Residue replacements in a nanobody directed at a DUF861 protein

The target is a DUF861 domain-containing protein from a Methylococcales bacterium.

Target sequence: MSKITIEHNPSEERLNELGVSSWEIWEKEISKFPIDFDETECAYVLDGEILVTPKGEEPVRIVAGDLVSFHAGLDSQWEVVKPLRKHYSYAFPNGI

Starting nanobody sequence: EVQLVESGGGLVQAGGSLRLSCVASGITDGLKSMAWYRQPPGNERDWVATIQLDITRYADSVKGRFTVSRDNAKNTLYLQMNSLEPEDTATYYCWDRHHLIWGQGTLVTVSS

Here is the predicted structure of the unmutated complex.
Amino acid sequence: MSKITIEHNPSEERLNELGVSSWEIWEKEISKFPIDFDETECAYVLDGEILVTPKGEEPVRIVAGDLVSFHAGLDSQWEVVKPLRKHYSYAFPNGI
Amino acid sequence: EVQLVESGGGLVQAGGSLRLSCVASGITDGLKSMAWYRQPPGNERDWVATIQLDITRYADSVKGRFTVSRDNAKNTLYLQMNSLEPEDTATYYCWDRHHLIWGQGTLVTVSS
């Protein structure tokens, strides 16, 4: 089962129902770094582009407008290819 | 530049309590997403608790015994540990998810 779930361009109504506008914002410049997720993080990308490569798997491209769950147990390498700005939340332990 | 310093560790008998503190310096907008981890001797670092806005989450092994909280006026994260057991013995680290910074750790030893 994939450790990364992506919902592309969800409706404004769906984002409002999830409360995305109240989630914290995280920004990251062009860079490469590992992130291992011990908890599920849900994120909505406002701007930018990243490649997230799960250990032993192919890279997953994530861009502005993507609503993403990085599920608990994901060990990954991140590459920020365009400066990233995203909302993020740990309120959804099983993903969205 | 953000730095995290833990304190409050020590030796305590089983059934006792400790309160750990993690003071963040270089923070201007208050604490964001923060977590506590612990590393038992000779073992991997394990997630303990998370606080983000009003949301708190705990590992099953500590639910009902540990409470994470924060004081944004002091840029300080707390972990209240009650009903301590020998298996809680570990070096406890705070983790700032927003800045991707670890503290240096504080040792907690729980004797039987």

Every structure and every effect on binding described here is predicted by computation, not measured.

The first design, S33M/R97D/H98K (numbered sequentially along the chain), is strongly disfavored by the calculation relative to the starting nanobody, which serves as the reference. In the reference, Ser33 of CDR1 touches target Glu24 and Tyr88. In CDR3, Arg97 forms a salt bridge with target Glu39, and His98 rests on target Trp26. The variant has no reliable pose. An aspartate near Glu39 may be repelled, but the three effects cannot be separated.

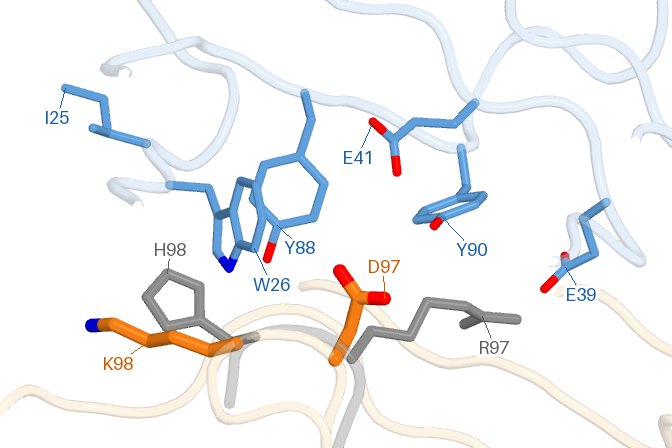
R97D/H98K laid onto the reference pose, with old side chains in gray, new ones in orange and target residues, including Trp26, Glu39 and Tyr90, in blue. Here and below, any dashes link polar atoms that lie close in one sampled model; the text goes by what most predictions agree on, which may be fewer bonds.

With S33D alone, computed binding goes down sharply. Binder Ser33 lies against target Tyr88 and makes a backbone hydrogen bond to target Glu24, whereas the aspartate variant cannot be placed with confidence. A carboxylate is probably costly in a site flanked by an aromatic ring and another acid.

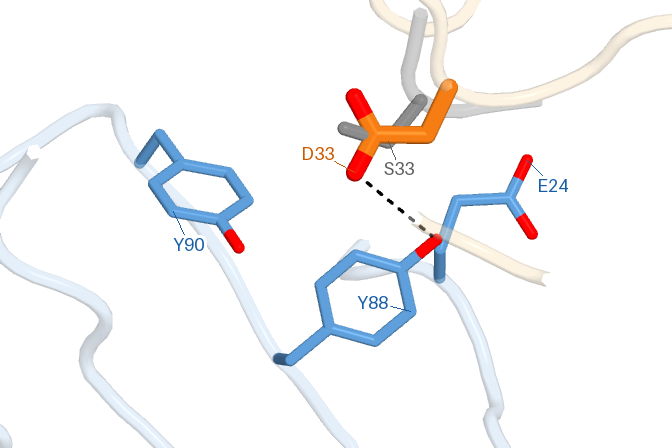
S33D beside target Glu24, Tyr88 and Tyr90.

T50Y/H98F leaves computed binding about the same, and the reference is kept. In CDR2, Thr50 hydrogen-bonds to target Glu39, while Tyr50 leans on target Tyr90 instead. Phe98 preserves the contacts with target Trp26 and lies against target Tyr88 without the histidine's hydrogen bond. Elsewhere, binder Arg97 gains a salt bridge to target Glu41, and binder Ser33 and Trp47 lose hydrogen bonds, so gains and losses may cancel.

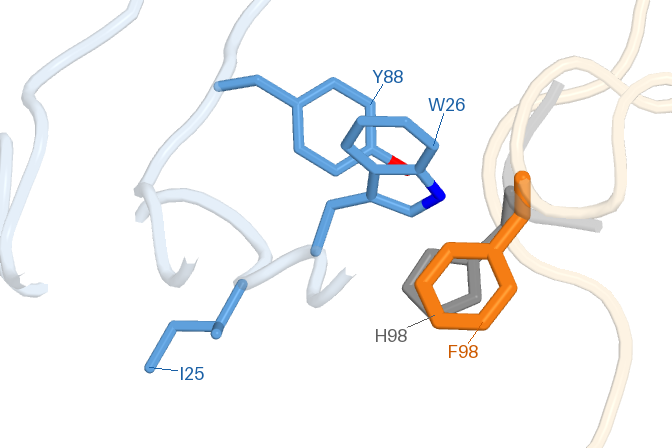
H98F with target Ile25, Trp26 and Tyr88.

The CDR2 pair L53R/R57S is heavily disfavored by the calculation. In the reference, Leu53 contacts target Glu24, and Arg57 pairs with target Glu39 while touching Pro93. An arginine near Glu24 might seem complementary, but no dependable complex emerges, and either replacement could be responsible.

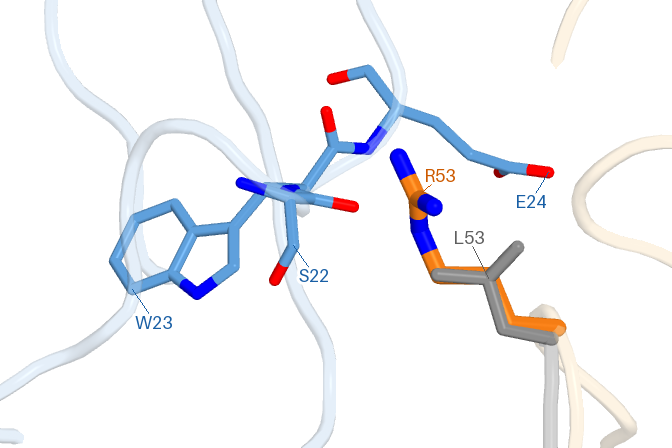
L53R laid onto the reference pose near target Ser22, Trp23 and Glu24.

Computed binding also goes down with R57F. A phenylalanine could in principle cover target Pro93, but it cannot reproduce the arginine's salt bridge to target Glu39. The variant's pose is uncertain, so a poor match between the rigid ring and this partly polar site is only an inference.

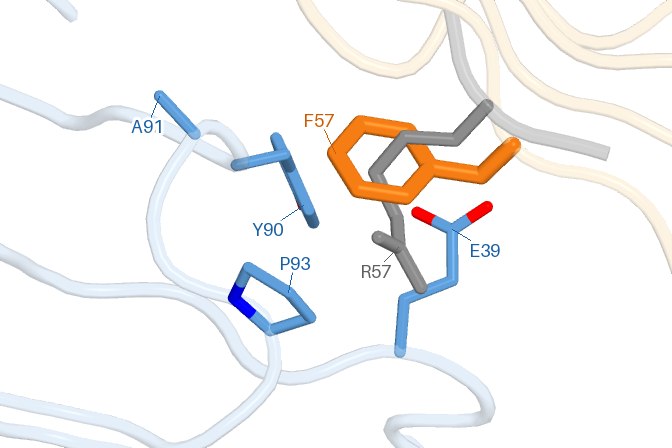
R57F near target Glu39, Tyr90, Ala91 and Pro93.

D29S/D54V/H99N, with one replacement in each CDR, is disfavored by the calculation. None of the original residues touches the target consistently, and the variant has no well-defined pose. The contacts do not explain this result.

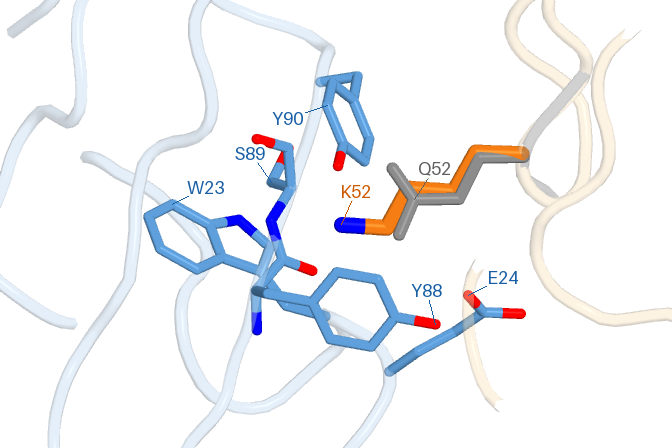
D29S, with no target residue close enough to be drawn.

For Q52I/L53S/L100I, computed binding goes down by a large margin. Binder Gln52 hydrogen-bonds to target Glu24 and to the backbone of target Tyr88 and Tyr90, while binder Leu53 and Leu100 touch target Glu24 and Trp26, respectively. The variant is not reliably placed. An isoleucine side chain cannot make the glutamine's hydrogen bonds, a plausible cause that this combination does not isolate.

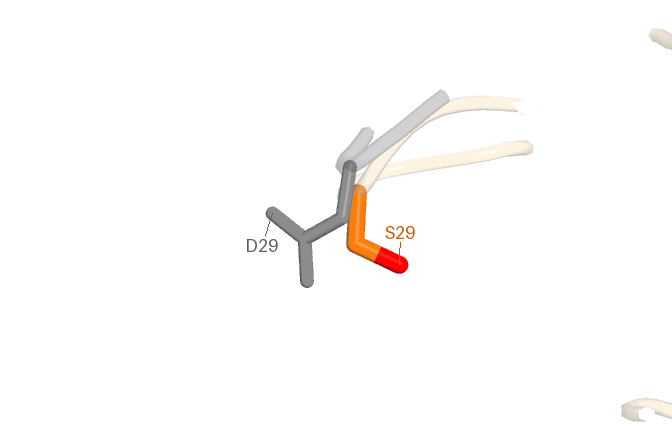

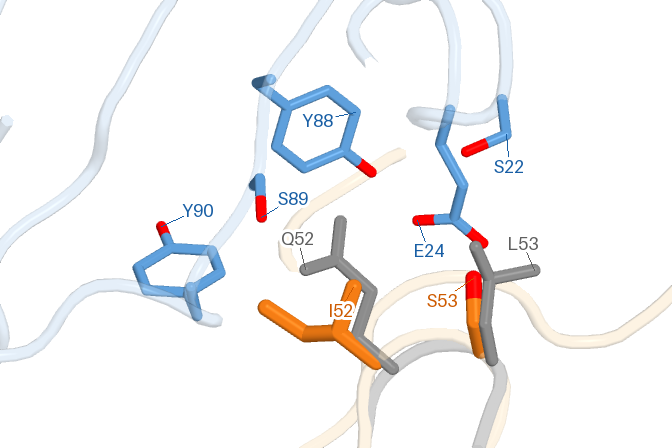

Q52I/L53S laid onto the reference pose near target Glu24, Tyr88, Ser89 and Tyr90.

S33A is strongly favored by the calculation and becomes the reference. Ala33 keeps the serine's backbone hydrogen bond to target Glu24 and its contact with Tyr88, and it also reaches target Tyr90. Binder His98 gains packing against Tyr88, although binder Arg97 loses its hydrogen bond to Tyr90. A small nonpolar side chain probably suits these two rings better than a hydroxyl that needs a polar partner.

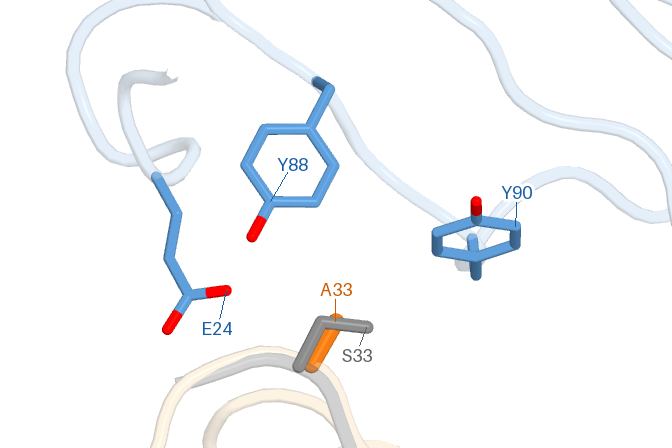
S33A beside target Glu24, Tyr88 and Tyr90.

On this new background, A33F/H98V sends computed binding far down, with no trustworthy pose. Phenylalanine may be too large for the space that Ala33 fills beside target Tyr88 and Tyr90, and valine removes the ring that lies on target Trp26. Either could account for the loss.

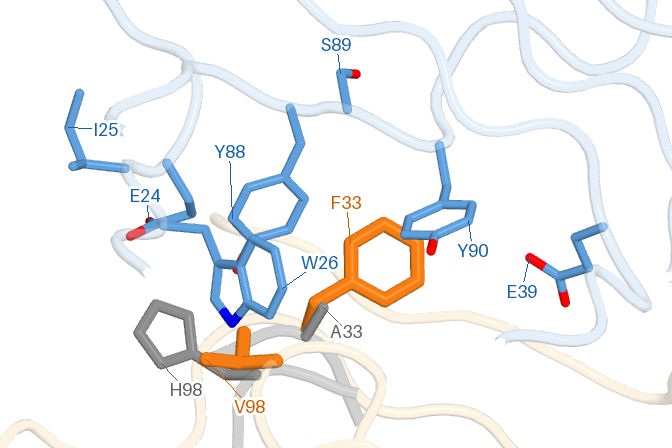
A33F/H98V among target residues including Glu24, Trp26, Tyr88 and Tyr90.

H98V by itself is strongly disfavored by the calculation, so it could suffice to explain the preceding result. Val98 retains the backbone hydrogen bond and some packing with target Trp26, but loses both the packing and the hydrogen bond with target Tyr88. A short, branched side chain appears to be a poor substitute for a flat ring on this aromatic surface.

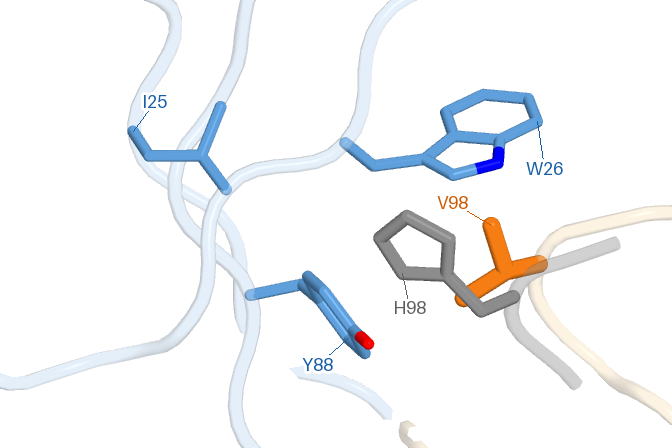
H98V with target Ile25, Trp26 and Tyr88.

Computed binding goes up with K32T/T50L/R57L, and all three replacements join Ala33 in the reference. Lys32 lay against target Glu24, which Thr32 only grazes. Leu50 exchanges the threonine's hydrogen bond to target Glu39 for packing on target Tyr90, and Leu57 touches Glu39 without the former salt bridge. Binder Ile55 also reaches Tyr90, while Ala33 loses that contact and its hydrogen bond to Glu24. Nonpolar cover for Tyr90 may outweigh the lost polar bonds, though no single replacement can be credited.

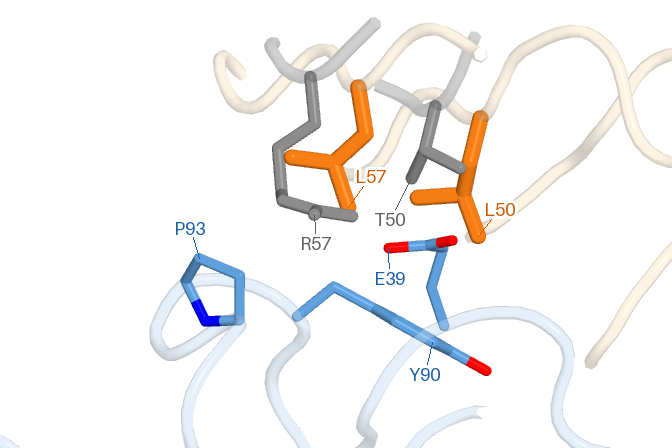
T50L/R57L near target Glu39, Tyr90 and Pro93.

The calculation strongly disfavors I55Q/R97K. In the current reference, Ile55 lies on target Tyr90 and Ala91. Arg97 now runs along target Trp26, Ile35 and Tyr88 and forms a salt bridge with Glu41, close to the like charge of target Lys86. The variant yields no reliable complex. Lysine keeps the charge but lacks the broad guanidinium group, and glutamine makes a nonpolar contact polar, so both may contribute.

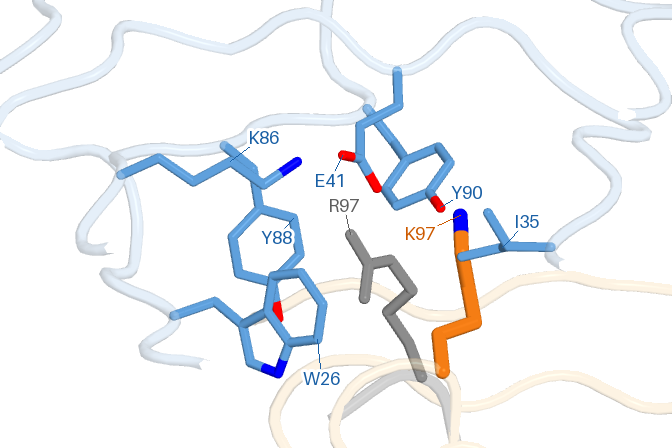
R97K laid onto the reference pose near target Trp26, Ile35, Glu41, Lys86 and Tyr88.

G30N/L50T/L57R, which restores two starting residues, takes computed binding down steeply. Binder position 30 has no steady target contact before or after. Thr50 and Arg57 recover their hydrogen bond and salt bridge to target Glu39, but binder Gln52 loses packing on target Tyr88, His98 its hydrogen bond to that residue, and Arg97 its contact with target Ile35. Polar bonds to Glu39 evidently do not guarantee a better prediction.

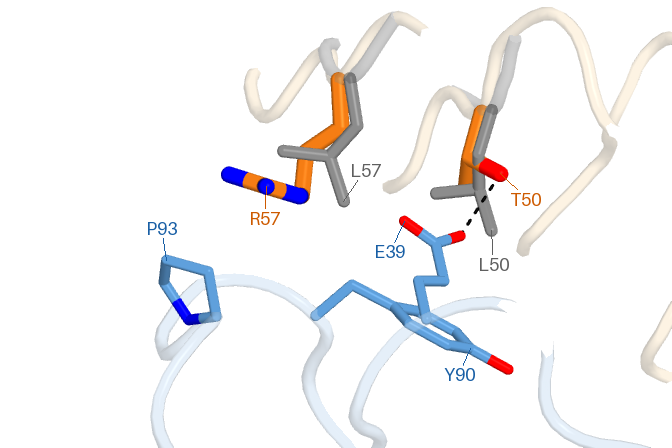
L50T/L57R near target Glu39, Tyr90 and Pro93.

The single replacement R97H is heavily disfavored by the calculation. His97 still touches target Tyr88, but the salt bridge to target Glu41 becomes a hydrogen bond, and packing on target Trp26 and Ile35 disappears. Binder Leu100 also loses contact with Ile35. The site seems to need the reach and charge of arginine, despite the nearby target Lys86.

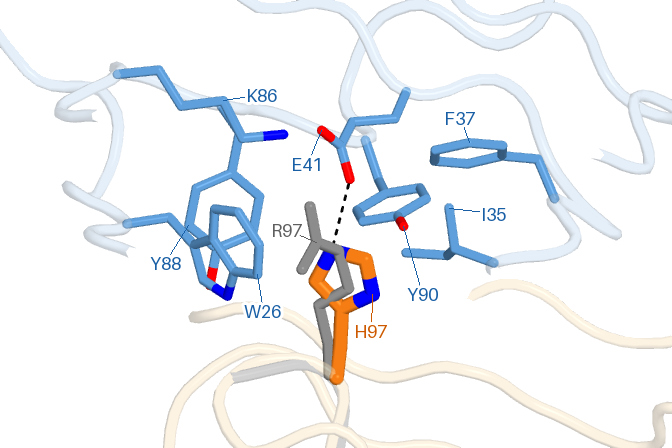
R97H among target residues including Trp26, Ile35, Glu41 and Tyr88.

With A33G/L100A, computed binding goes down greatly, and the pose is no longer well defined. Both replacements trim nonpolar contacts: Ala33 touches target Tyr88, and Leu100 of CDR3 now sits on target Phe33 and Ile35. The smaller residues may leave gaps, and glycine may also loosen the backbone.

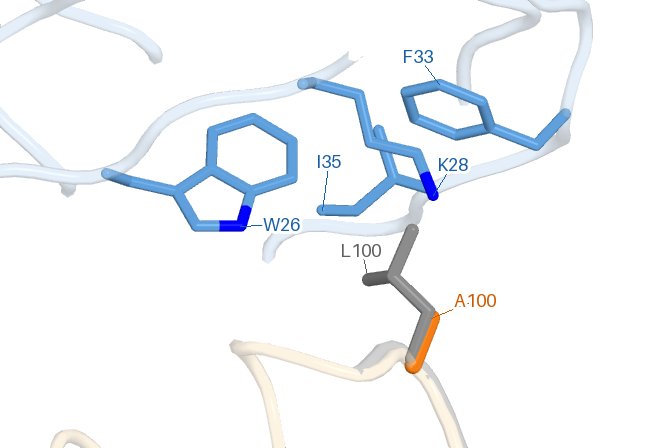
L100A laid onto the reference pose near target Trp26, Lys28, Phe33 and Ile35.

Q52K/L53R/L100V is strongly disfavored by the calculation. It puts two positive charges near target Glu24, yet gives no dependable pose. Lysine cannot both donate and accept hydrogen bonds as the Gln52 amide can beside the target backbone, and valine has less reach toward target Phe33 and Ile35. Their separate costs are unknown.

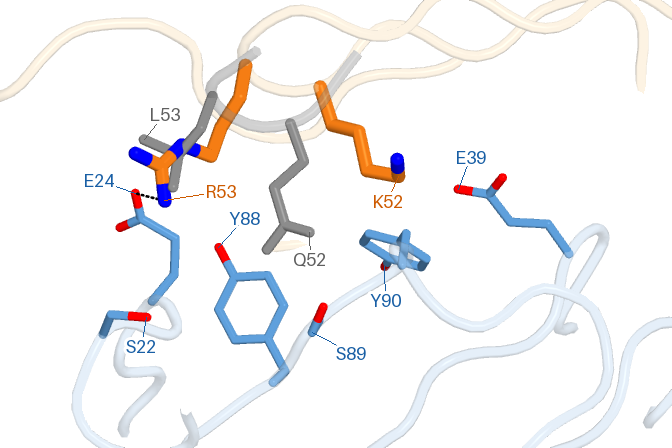
Q52K/L53R near target residues including Glu24, Tyr88 and Tyr90.

L57R/H98Y raises computed binding, and both replacements are carried forward. Where Leu57 touched target Glu39, Arg57 hydrogen-bonds to the backbone of target Tyr90 and Ala91 and rests on Pro93, without its original salt bridge. Tyr98 keeps the backbone hydrogen bond and packing with target Trp26 but gives up the contacts with Tyr88, suggesting that a ring on Trp26 matters more. Neither replacement is isolated, although the result suggests that Arg57 is not the sole cause of the loss with G30N/L50T/L57R.

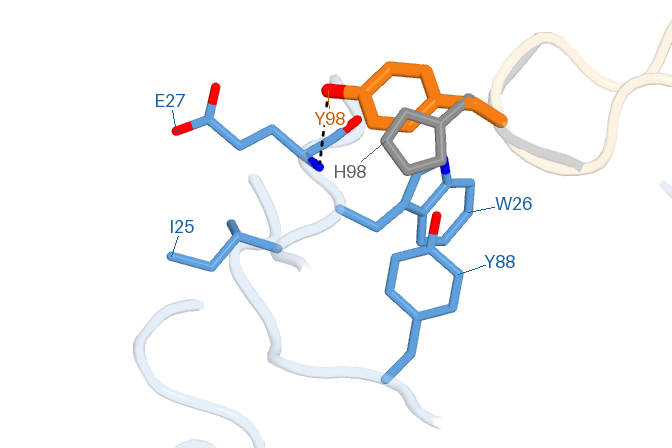
H98Y with target Ile25, Trp26, Glu27 and Tyr88.

When R57F is applied to this reference, computed binding goes down sharply. Phe57 lies against target Glu39 and Tyr90 but loses the backbone hydrogen bonds and the Pro93 contact, and binder Ile55 no longer touches Tyr90. Arginine's flexibility and hydrogen-bond donors probably suit this target loop better than a rigid nonpolar ring.

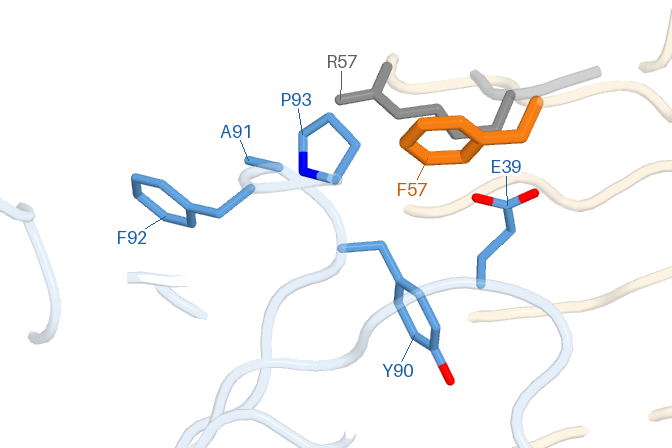
R57F near target Glu39, Tyr90, Ala91, Phe92 and Pro93.

The best design is therefore the one obtained with L57R/H98Y. It differs from the start by K32T/S33A/T50L/H98Y, is strongly favored over it by the calculation, and has a confidently predicted interface.

Final nanobody sequence: EVQLVESGGGLVQAGGSLRLSCVASGITDGLTAMAWYRQPPGNERDWVALIQLDITRYADSVKGRFTVSRDNAKNTLYLQMNSLEPEDTATYYCWDRYHLIWGQGTLVTVSS

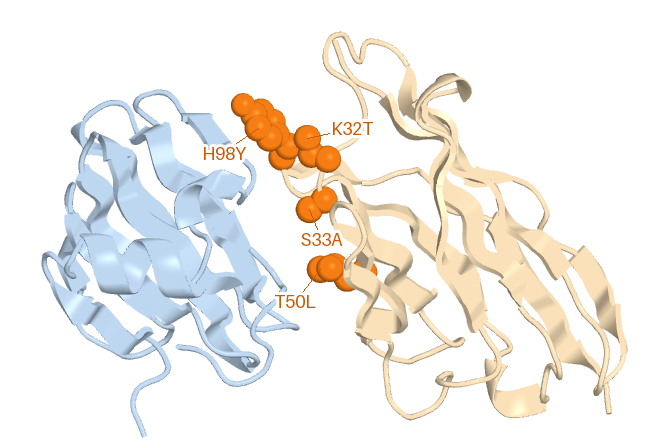
The whole final complex, with the target in pale blue, the binder in pale orange and side chains that differ from the start as orange spheres.

Overall, the predictions favor a binder that covers target Trp26, Tyr88 and Tyr90 while making a few well-placed polar bonds. In CDR1, they favor alanine at position 33, the only gain traced to a single replacement. In CDR2, the favored arrangement has nonpolar Leu50 and Ile55 on target Tyr90, with Gln52 and Arg57 hydrogen-bonding to the target backbone. In CDR3, it has Arg97 reaching target Glu41, an aromatic residue at 98 on target Trp26, and Leu100 on target Phe33 and Ile35. Binder Thr32 and Leu53 touch target Glu24, and framework Tyr37 and Trp47 meet the target's Asp38 and Glu39 loop, but their individual contributions are untested.

The predictions disfavor aspartate at binder position 33, phenylalanine at 57, histidine at 97 and valine at 98. Less directly, because the evidence comes from combined replacements, they argue against glycine or bulky residues at 33, replacing Gln52, shortening Leu100, and adding positive charge simply because a target acid is nearby.